The target is a DUF1798 family protein from Bacillaceae.

Target sequence: MYTELLANTKMLKDLCDQSLKRLEDIKESELNEVDFYKEVKPFVDDTMAIADKWRELAIFWINKEFPKNLHPNQIDATHENIQHISIQSFYQDTKVKRFKNMYESIQYVLDNILVKVTTPN

Starting nanobody, numbered sequentially along the chain: EVQLVESGGGLVQPGGSLTLSCAASGSTSGIFLMAWYRQAPGKKRELVAGITRSGITTYMDSVKGRFTISRDNAKNSVYLQMNSLRAEDTAVYYCAAGLKGSLEPDYWGQGTLVTVSS

Predicted starting complex, target first:
């Protein structure tokens, strides 16, 4: 019933992992040049297309199933944080500690959805 | 309406390589995801690899490092390069396409058989 929500949630987890890996690689290389229109915008646009659909599906699921300790405000915050890390992952001057805090916050919410959709109650 | 046509399946020895191709035709402007799925006898169909219009990829764990998905948007085509093939990769491989924002395929090809056997 919620197959698409699960799929988009798993893909967003993977995209966030890719973003963290990208930032770690950039920090190791000492030099970073990035073309916004060829690299950043296409990645962010595709990520946010998936995240937009995920947000719609997750809010629908919350309003229908009333999962414990998971509210629409957390979905909106996670959506915003996904955009932030997908952009920031391309830039050398990104502050790693703040980035990782956002990454972990995103993964916590996404993992919570995966667990609650597959084991209701 | 989208039509997907696969090619490149066949018989290959363990350790060998094979390239699958899939061409999309029809109303292709709305296609966001192109993907390869496979179904082995007695098993459920499973995602092997997917690629978005901008080139974002995902792979199932068992094929990472061995398979590479790629996409040519001008030709509306997706490819799966399969290296270091194993007997457990034997399956019917399906090309699939999903509309924007969706990771569930809306369109499926008829499938192409890959057999990895001595």
């Amino acid at each position: 019933m919620y197959t698409e929500l699960l799929a988009n949630t798993k893909m967003l987890k993977d995209l966030c992992d890719q973003s963290l890996k990208r930032l770690e690689d950039i920090k190791e290389s000492e030099l970073n040049e990035v073309d916004f229109y060829k690299e950043v915008k296409p990645f962010v646009d595709d990520t946010m297309a998936i995240a937009d659909k995920w947000r719609e599906l997750a809010i629908f699921w919350i309003n229908k199933e009333f999962p414990k300790n998971l509210h629409p405000n957390q979905i909106d915050a996670t959506h915003e944080n996904i955009q932030h890390i997908s952009i920031q992952s391309f830039y050398q001057d990104t502050k790693v500690k703040r980035f990782k805090n956002m990454y972990e916050s995103i993964q916590y919410v996404l993992d919570n959805i995966l667990v609650k959709v597959t084991t209701p109650n | 309406e989208v039509q997907l046509v696969e090619s490149g399946g066949g018989l290959v020895q363990p350790g060998g390589s094979l390239t699958l191709s899939c061409a999309a035709s029809g109303s292709t402007s709305g296609i966001f995801l192109m993907a390869w799925y496979r179904q082995a006898p007695g098993k459920k169909r499973e995602l092997v690899a997917g690629i978005t219009r901008s080139g974002i990829t995902t792979y199932m764990d068992s094929v990472k490092g061995r398979f590479t998905i790629s996409r040519d948007n001008a030709k509306n085509s997706v490819y799966l390069q399969m290296n270091s093939l194993r007997a457990e990769d034997t399956a019917v491989y399906y090309c699939a396409a999903g509309l924007k924002g969706s990771l569930e395929p809306d369109y499926w090809g008829q499938g192409t058989l890959v057999t990895v056997s001595s």

The structures and binding effects described here are model predictions, and experiments might show otherwise.

The model suggests that the binder edit I56H leaves affinity for the target lower than before. In the starting design, I56 of CDR2 packs against target L15, F43 and D46, whereas the histidine variant cannot be placed with confidence. A polar, rigid ring is probably a poor substitute for an aliphatic chain beside leucine and phenylalanine. The starting design remains the running best.

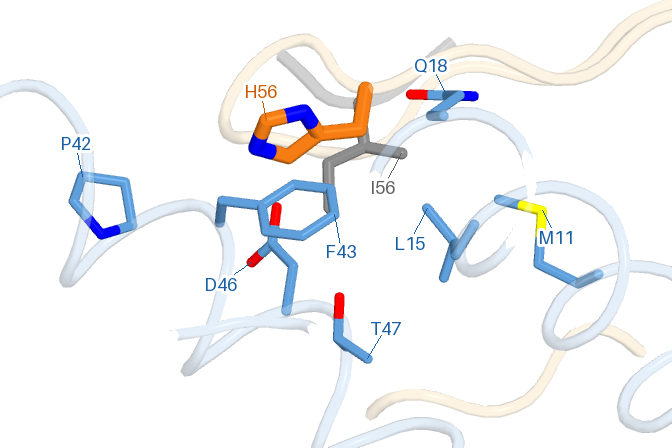
I56H is shown near target L15, F43 and D46, with the old side chain in gray, the new one in orange and target residues in blue. Each close-up shows one of several predicted models, with close polar atoms joined by dashes; the text counts only contacts that most of the models share.

When it comes to K100F, predicted binding to the target gets worse. K100 lies in CDR3 and makes no steady contact with the target, and the phenylalanine design yields no reliable pose. The contacts do not explain the loss, and lysine stays.

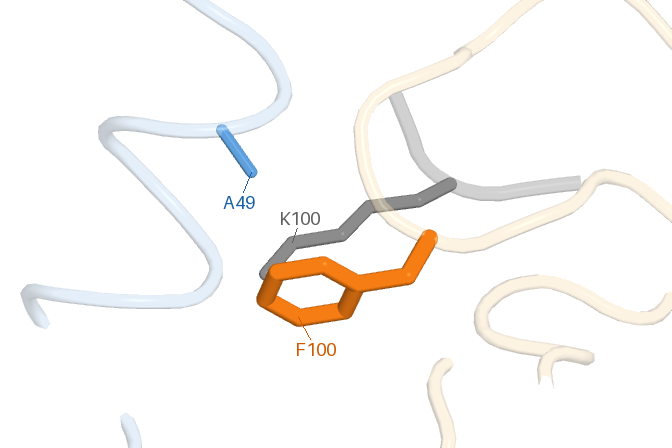
K100F is shown with target A49.

Seemingly, the I56R variant's predicted affinity is about the same as that of the running best. Arginine gives up isoleucine's contact with target L15 but still lies against F43 and D46, and it forms a salt bridge with the latter. Elsewhere, binder S54 loses its backbone hydrogen bond to target D46, and binder T58 and L103 lose their packing against target M11 and N8, respectively. The new charge pair may roughly offset these losses. The edit is not carried forward.

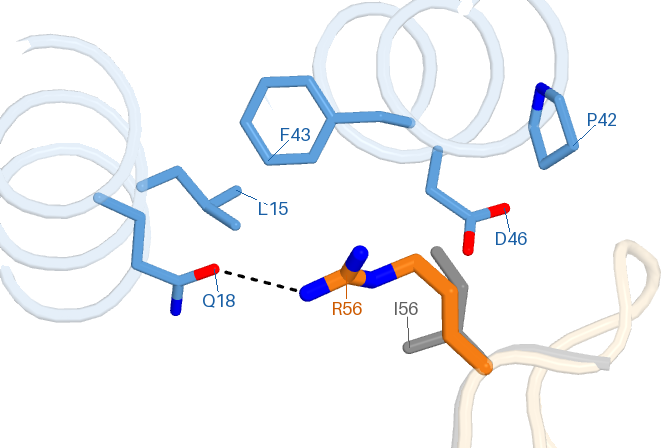
I56R is shown with target L15, F43 and D46, with the old binder laid onto the new pose.

Engagement of the target by the I56S variant is predicted to wane. Serine is probably too short and polar to cover the surface that isoleucine meets at target L15, F43 and D46, and no confident complex emerges. Since arginine is tolerated and histidine is not, the position appears to need a stretch of aliphatic carbon that reaches target F43. Isoleucine is retained.

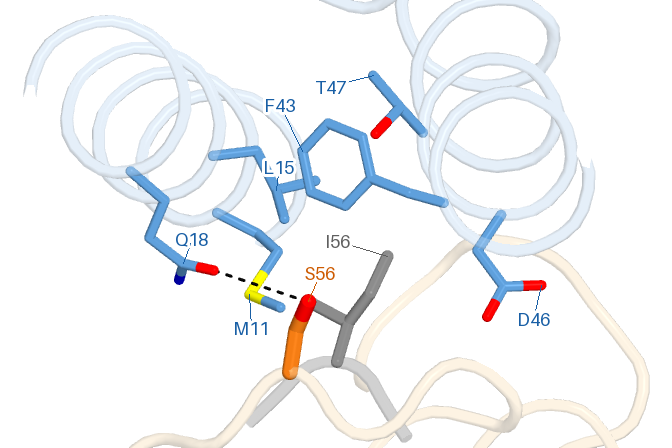
I56S is shown with target residues including L15, F43 and D46.

The model suggests that L103Q lowers affinity for the target. L103 of CDR3 rests against target A7, N8, M11 and I50, a largely nonpolar patch of helical surface, while the glutamine design has no dependable pose. Glutamine is close to leucine in size, so the likely cost lies in burying an amide where few hydrogen-bond partners are available. The starting design is still the running best.

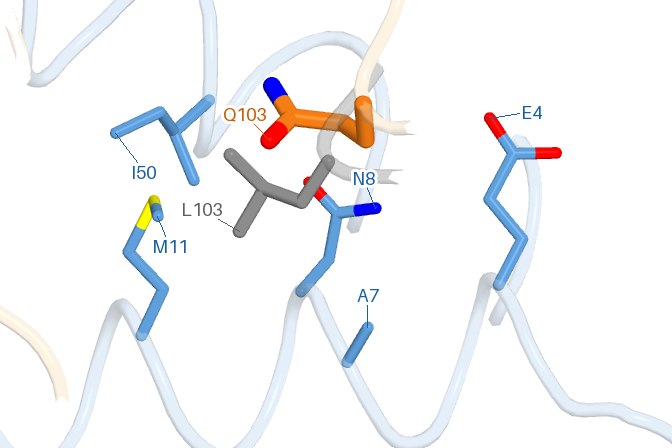
L103Q is shown with target E4, A7, N8, M11 and I50.

Now, when it comes to E104I, modelled binding to the target gets better. E104 of CDR3 packs against target T3 and E4, which brings two negative charges close together. Isoleucine keeps both packing contacts and carries no charge, so relief of that repulsion is the likely source of the gain. The E104I design becomes the running best.

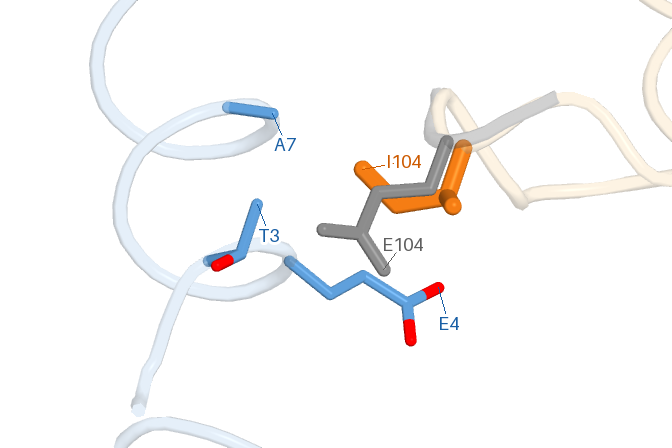
E104I is shown with target T3, E4 and A7.

The F32H variant's computed affinity, compared with that of the running best, is far lower. F32 of CDR1 lays its ring against target D46, A49 and I50, and with histidine there the model finds no convincing pose. Histidine is also aromatic, but it is smaller and more polar, and presumably covers the two nonpolar target side chains poorly. Phenylalanine stays.

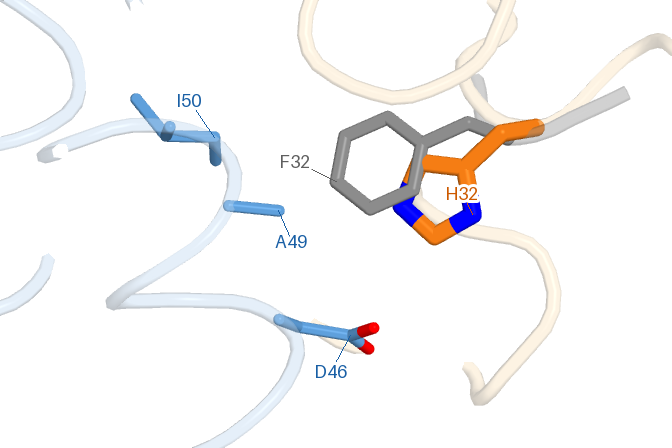
F32H is shown with target D46, A49 and I50.

Predicted engagement of the target by the F32P variant wanes sharply. The ring that met target D46, A49 and I50 is gone, and the placement of the binder becomes uncertain. Proline has little reach and restricts the backbone, so it may both vacate the patch and distort CDR1. The edit is dropped.

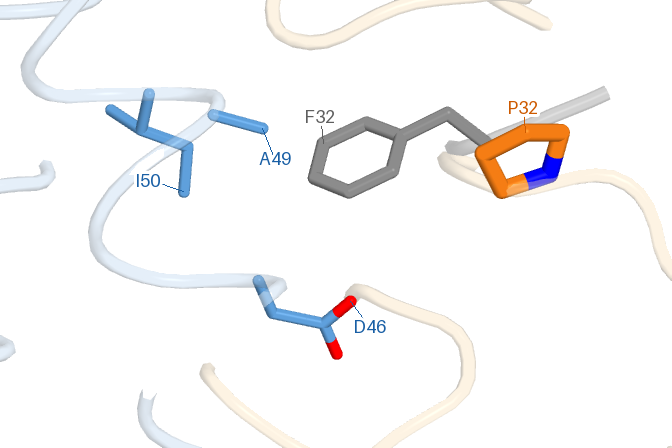
F32P is shown beside target D46, A49 and I50.

The model suggests that T52Y leaves affinity far lower than before. T52 of CDR2 forms a hydrogen bond with target D46, whereas the tyrosine design gives no trustworthy complex. Tyrosine also has a hydroxyl, but carries it at the end of a long, rigid ring that may not fit the space threonine occupies. The running best is unchanged.

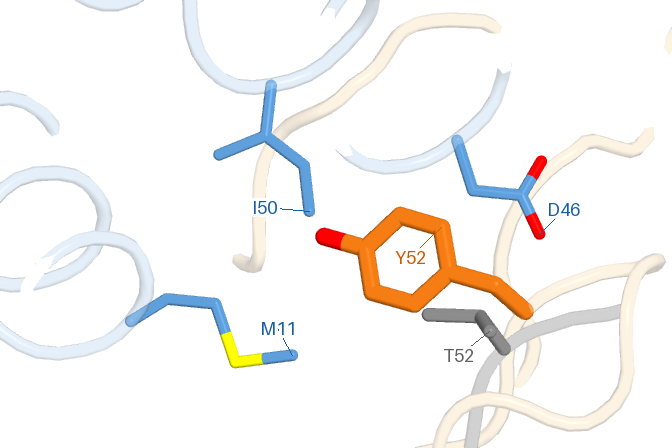
T52Y is shown with target M11, D46 and I50.

As for I56S, now made on the design carrying E104I, predicted binding again gets worse. Isoleucine's packing against target L15, F43 and D46 gives way to an uncertain pose, as it does on the starting design. The need for a longer side chain at this CDR2 position seems to hold whichever of the two residues sits at binder position 104. I56 is kept.

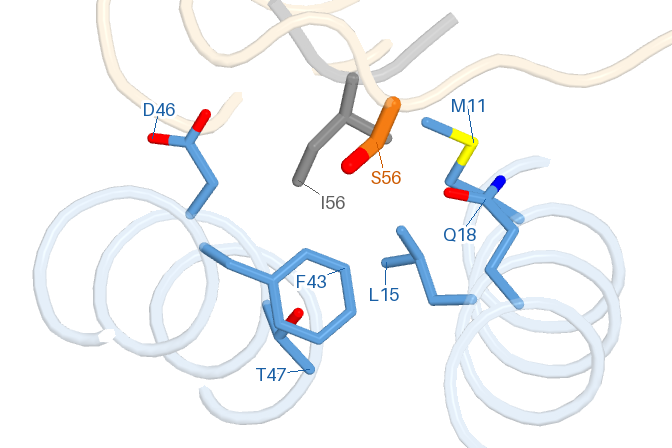
I56S, made on the E104I design, is shown with target residues including L15, F43 and D46.

Seemingly, the L103R variant's modelled affinity is far below that of the running best. Leucine fits against target A7, N8, M11 and I50, but the arginine variant cannot be positioned reliably. Burying a long, charged side chain in this patch is likely to be costly. Together with the glutamine result, this points to a need for nonpolar packing, and leucine stays.

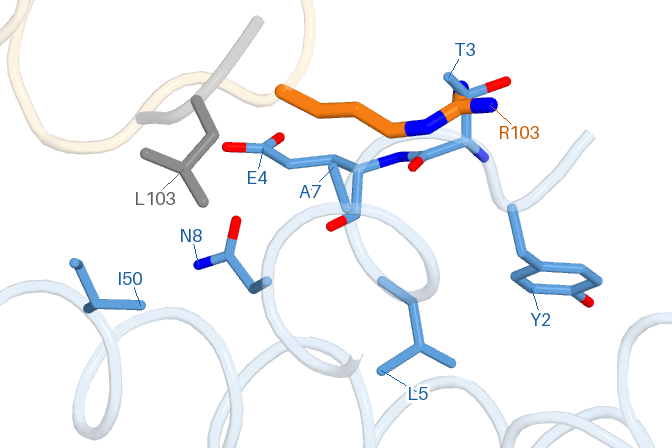
L103R is shown with target residues including A7, N8 and I50, with the variant laid onto the earlier design's pose.

Engagement of the target by the F32W variant is expected to persist about unchanged. Tryptophan keeps phenylalanine's packing against target D46 and I50, loses that against A49 and adds a hydrogen bond to D46. Binder K100 now meets target A49, while binder I104 loses contact with target T3. A large, mostly nonpolar ring of either kind appears to serve here. With no clear gain, the running best keeps F32.

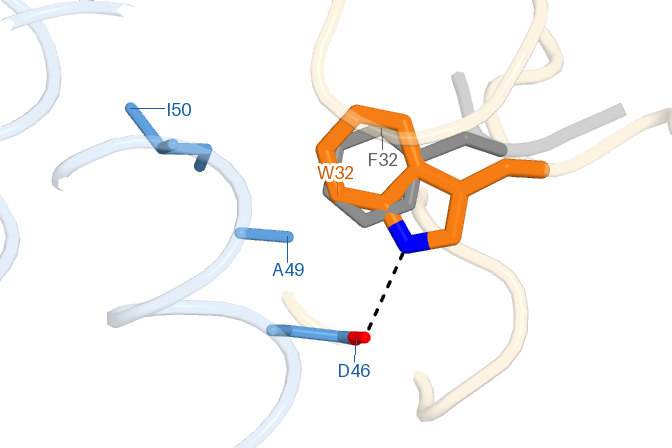
F32W is shown with target D46, A49 and I50.

The model suggests that F32N weakens affinity for the target. Asparagine offers a small, polar amide in place of the ring lying on target D46, A49 and I50, and the design has no well-defined pose. Loss of nonpolar surface is the probable cause, although the contacts do not reveal why the penalty is smaller than with histidine. The edit is not kept.

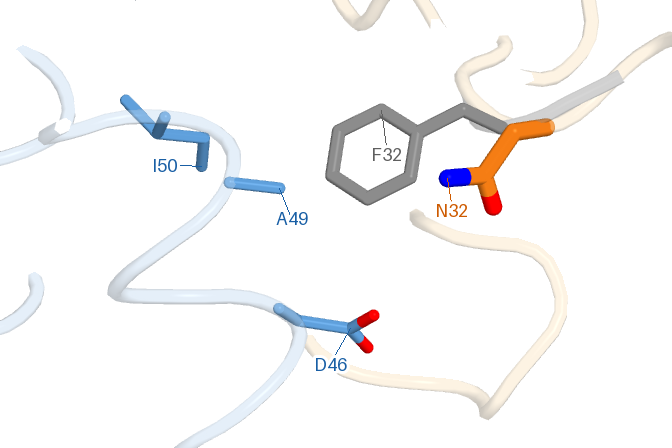
F32N is shown near target D46, A49 and I50.

When it comes to F32R, computed binding gets worse. Arginine forms a salt bridge with target D46 and still touches A49, but phenylalanine's packing against target D46 and I50 is lost. Other contacts appear: binder T52 packs against target D46, binder I56 reaches target M11, and binder T58 hydrogen-bonds to target D14. These additions apparently do not make up for a large ring on target I50, a feature that phenylalanine and tryptophan share. F32 remains.

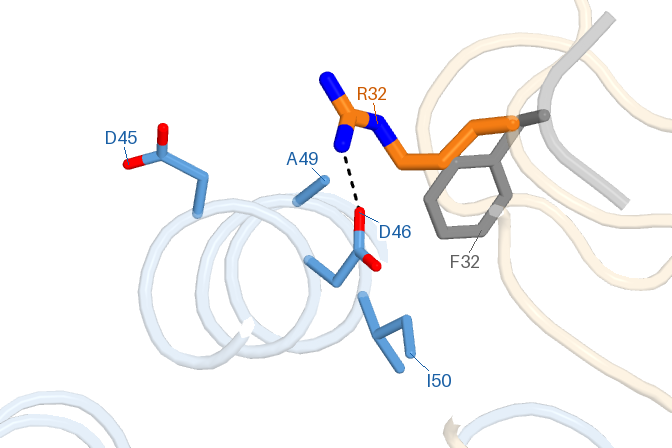
F32R is shown with target D45, D46, A49 and I50.

The I104T variant's predicted affinity appears about the same as that of the running best. Where isoleucine contacts both target T3 and E4, threonine contacts only E4, and binder I56 also loses its packing against target D46. That a smaller, polar residue does about as well supports the inference that E104I helps mainly by removing a negative charge. Isoleucine is retained.

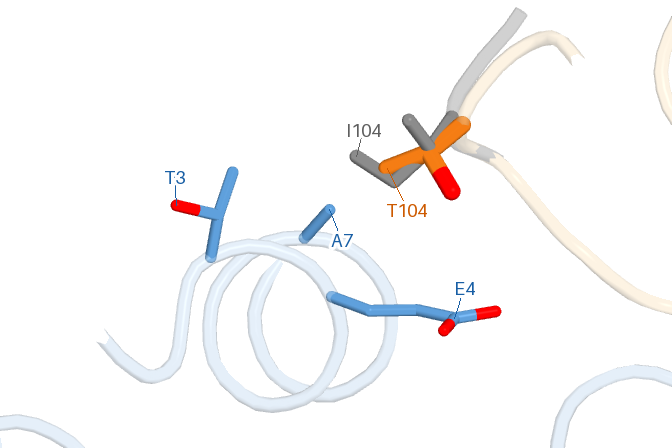
I104T is shown with target T3, E4 and A7.

Engagement of the target by the K100D variant is predicted to intensify. Lysine has no stable partner on the target, and aspartate only grazes target K53. Binder S54 gains packing against target D46, while binder T58 loses it against target M11. Replacing a positive charge with a negative one near a target lysine may improve the electrostatics. That would fit the failure of neutral phenylalanine to help, but so light a contact leaves the explanation tentative. The running best is now K100D+E104I.

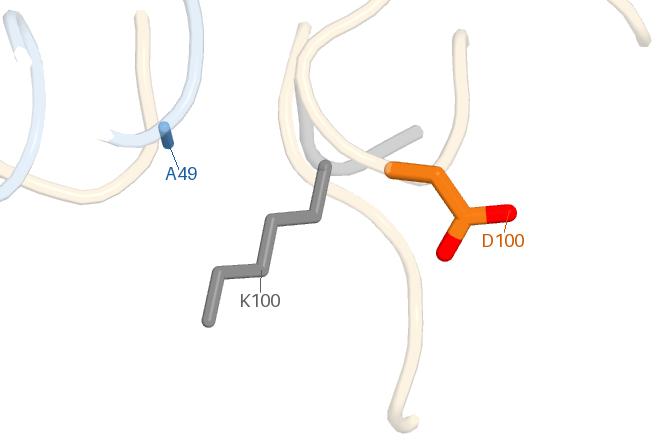
K100D is shown with target A49.

The model suggests that G101A leaves affinity higher than before. G101 of CDR3 meets the target through a backbone hydrogen bond to N8, and alanine brings a methyl group that packs against target A49. In CDR2, binder T57 gains a backbone hydrogen bond to target Q18, and binder T58 regains contact with target M11 and hydrogen-bonds to target D14. Binder S102 loses its hydrogen bond to target E4. The methyl may fill a small gap and stiffen the loop, letting the binder settle more closely. The running best becomes K100D+G101A+E104I.

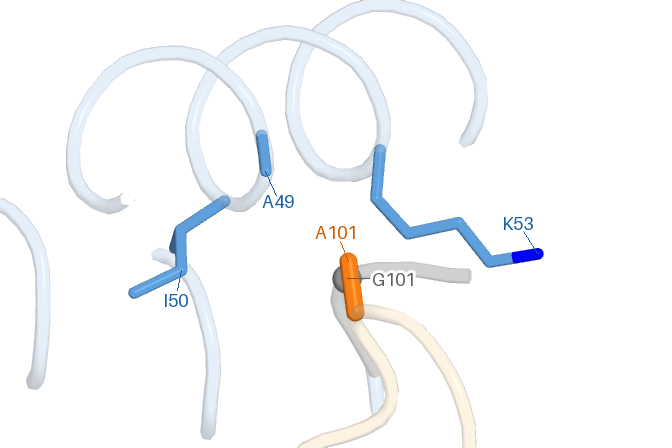
G101A is shown with target A49, I50 and K53.

Now, when it comes to T52L, predicted binding gets far better. Threonine's hydrogen bond to target D46 is replaced by leucine packing against the same residue. A flexible aliphatic side chain may fill this space more fully than threonine, without the rigid bulk of tyrosine, which was tried on an earlier running best. This one change of contact does not by itself explain the size of the gain. T52L is carried forward.

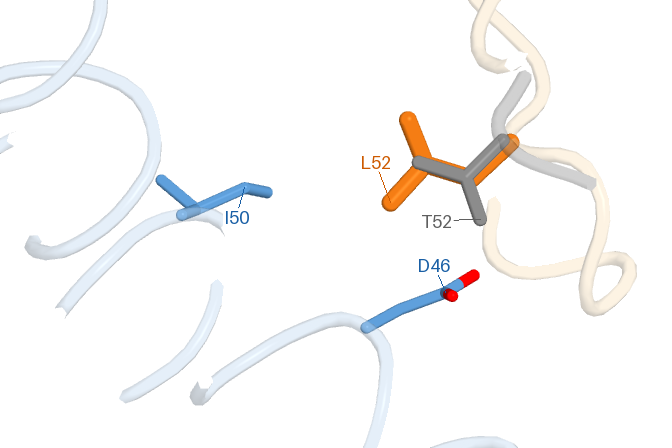
T52L is shown with target D46 and I50.

Seemingly, the S54I variant's computed affinity is lower than that of the running best. S54 of CDR2 packs against target P42 and D46 and holds D46 with two hydrogen bonds, one involving the backbone. Isoleucine keeps the packing and extends it to target F43, but makes neither bond. Binder L52 shifts from target D46 to M11, L15 and I50, binder F32 loses target A49, and binder T57 loses its backbone bond to target Q18. The added nonpolar contact probably cannot repay the lost hydrogen bonds, and serine stays.

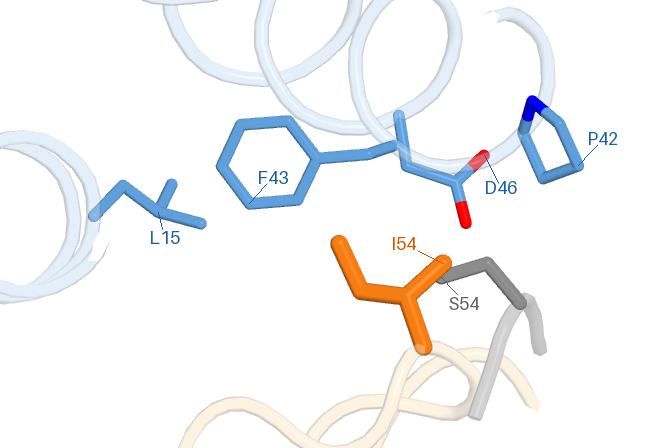
S54I is shown with target L15, P42, F43 and D46.

The best design overall is T52L+K100D+G101A+E104I. It is predicted to bind far better than the starting design, and its interface is modelled with confidence.

Final sequence: EVQLVESGGGLVQPGGSLTLSCAASGSTSGIFLMAWYRQAPGKKRELVAGILRSGITTYMDSVKGRFTISRDNAKNSVYLQMNSLRAEDTAVYYCAAGLDASLIPDYWGQGTLVTVSS

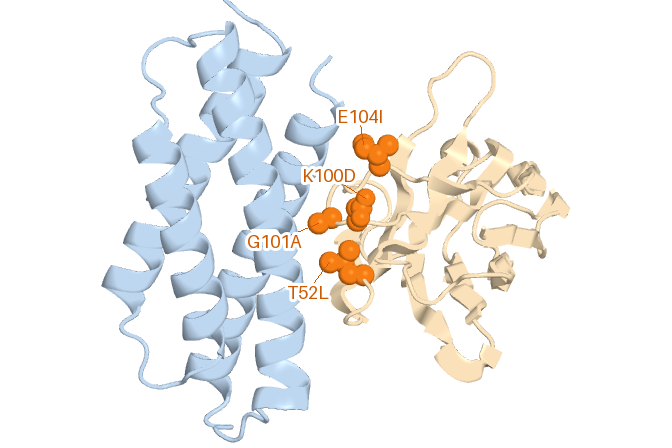
The whole final complex is shown with the target in pale blue, the binder in pale orange and the side chains that differ from the start as orange spheres.

The predictions favor a binder that covers the nonpolar patches of this helical surface with all three CDRs. Binder position 32 needs a large aromatic ring, phenylalanine or tryptophan, against target D46 and I50. Position 103 favors leucine against target A7, N8, M11 and I50. Position 56 needs enough aliphatic reach to meet target F43, which isoleucine or arginine supplies. Modest nonpolar additions are favored at position 101, where alanine lies against target A49 and I50 in the final complex and has a backbone hydrogen bond to target N8, and especially at position 52, where leucine packs against target D46.

The favored polar contacts centre on target D46, which in the final complex takes two hydrogen bonds from binder S54 and a salt bridge from binder R53. Binder T57 and T58 add hydrogen bonds to target Q18 and D14, respectively, although of these four binder positions only 54 is tested by an edit. For charge, the predictions prefer a neutral residue at binder position 104, beside target E4, and aspartate at position 100, near target K53. They disfavor histidine, proline, asparagine or arginine at binder position 32, tyrosine at 52, isoleucine in place of the hydrogen-bonding serine at 54, serine or histidine at 56, phenylalanine at 100, and polar or charged side chains at 103.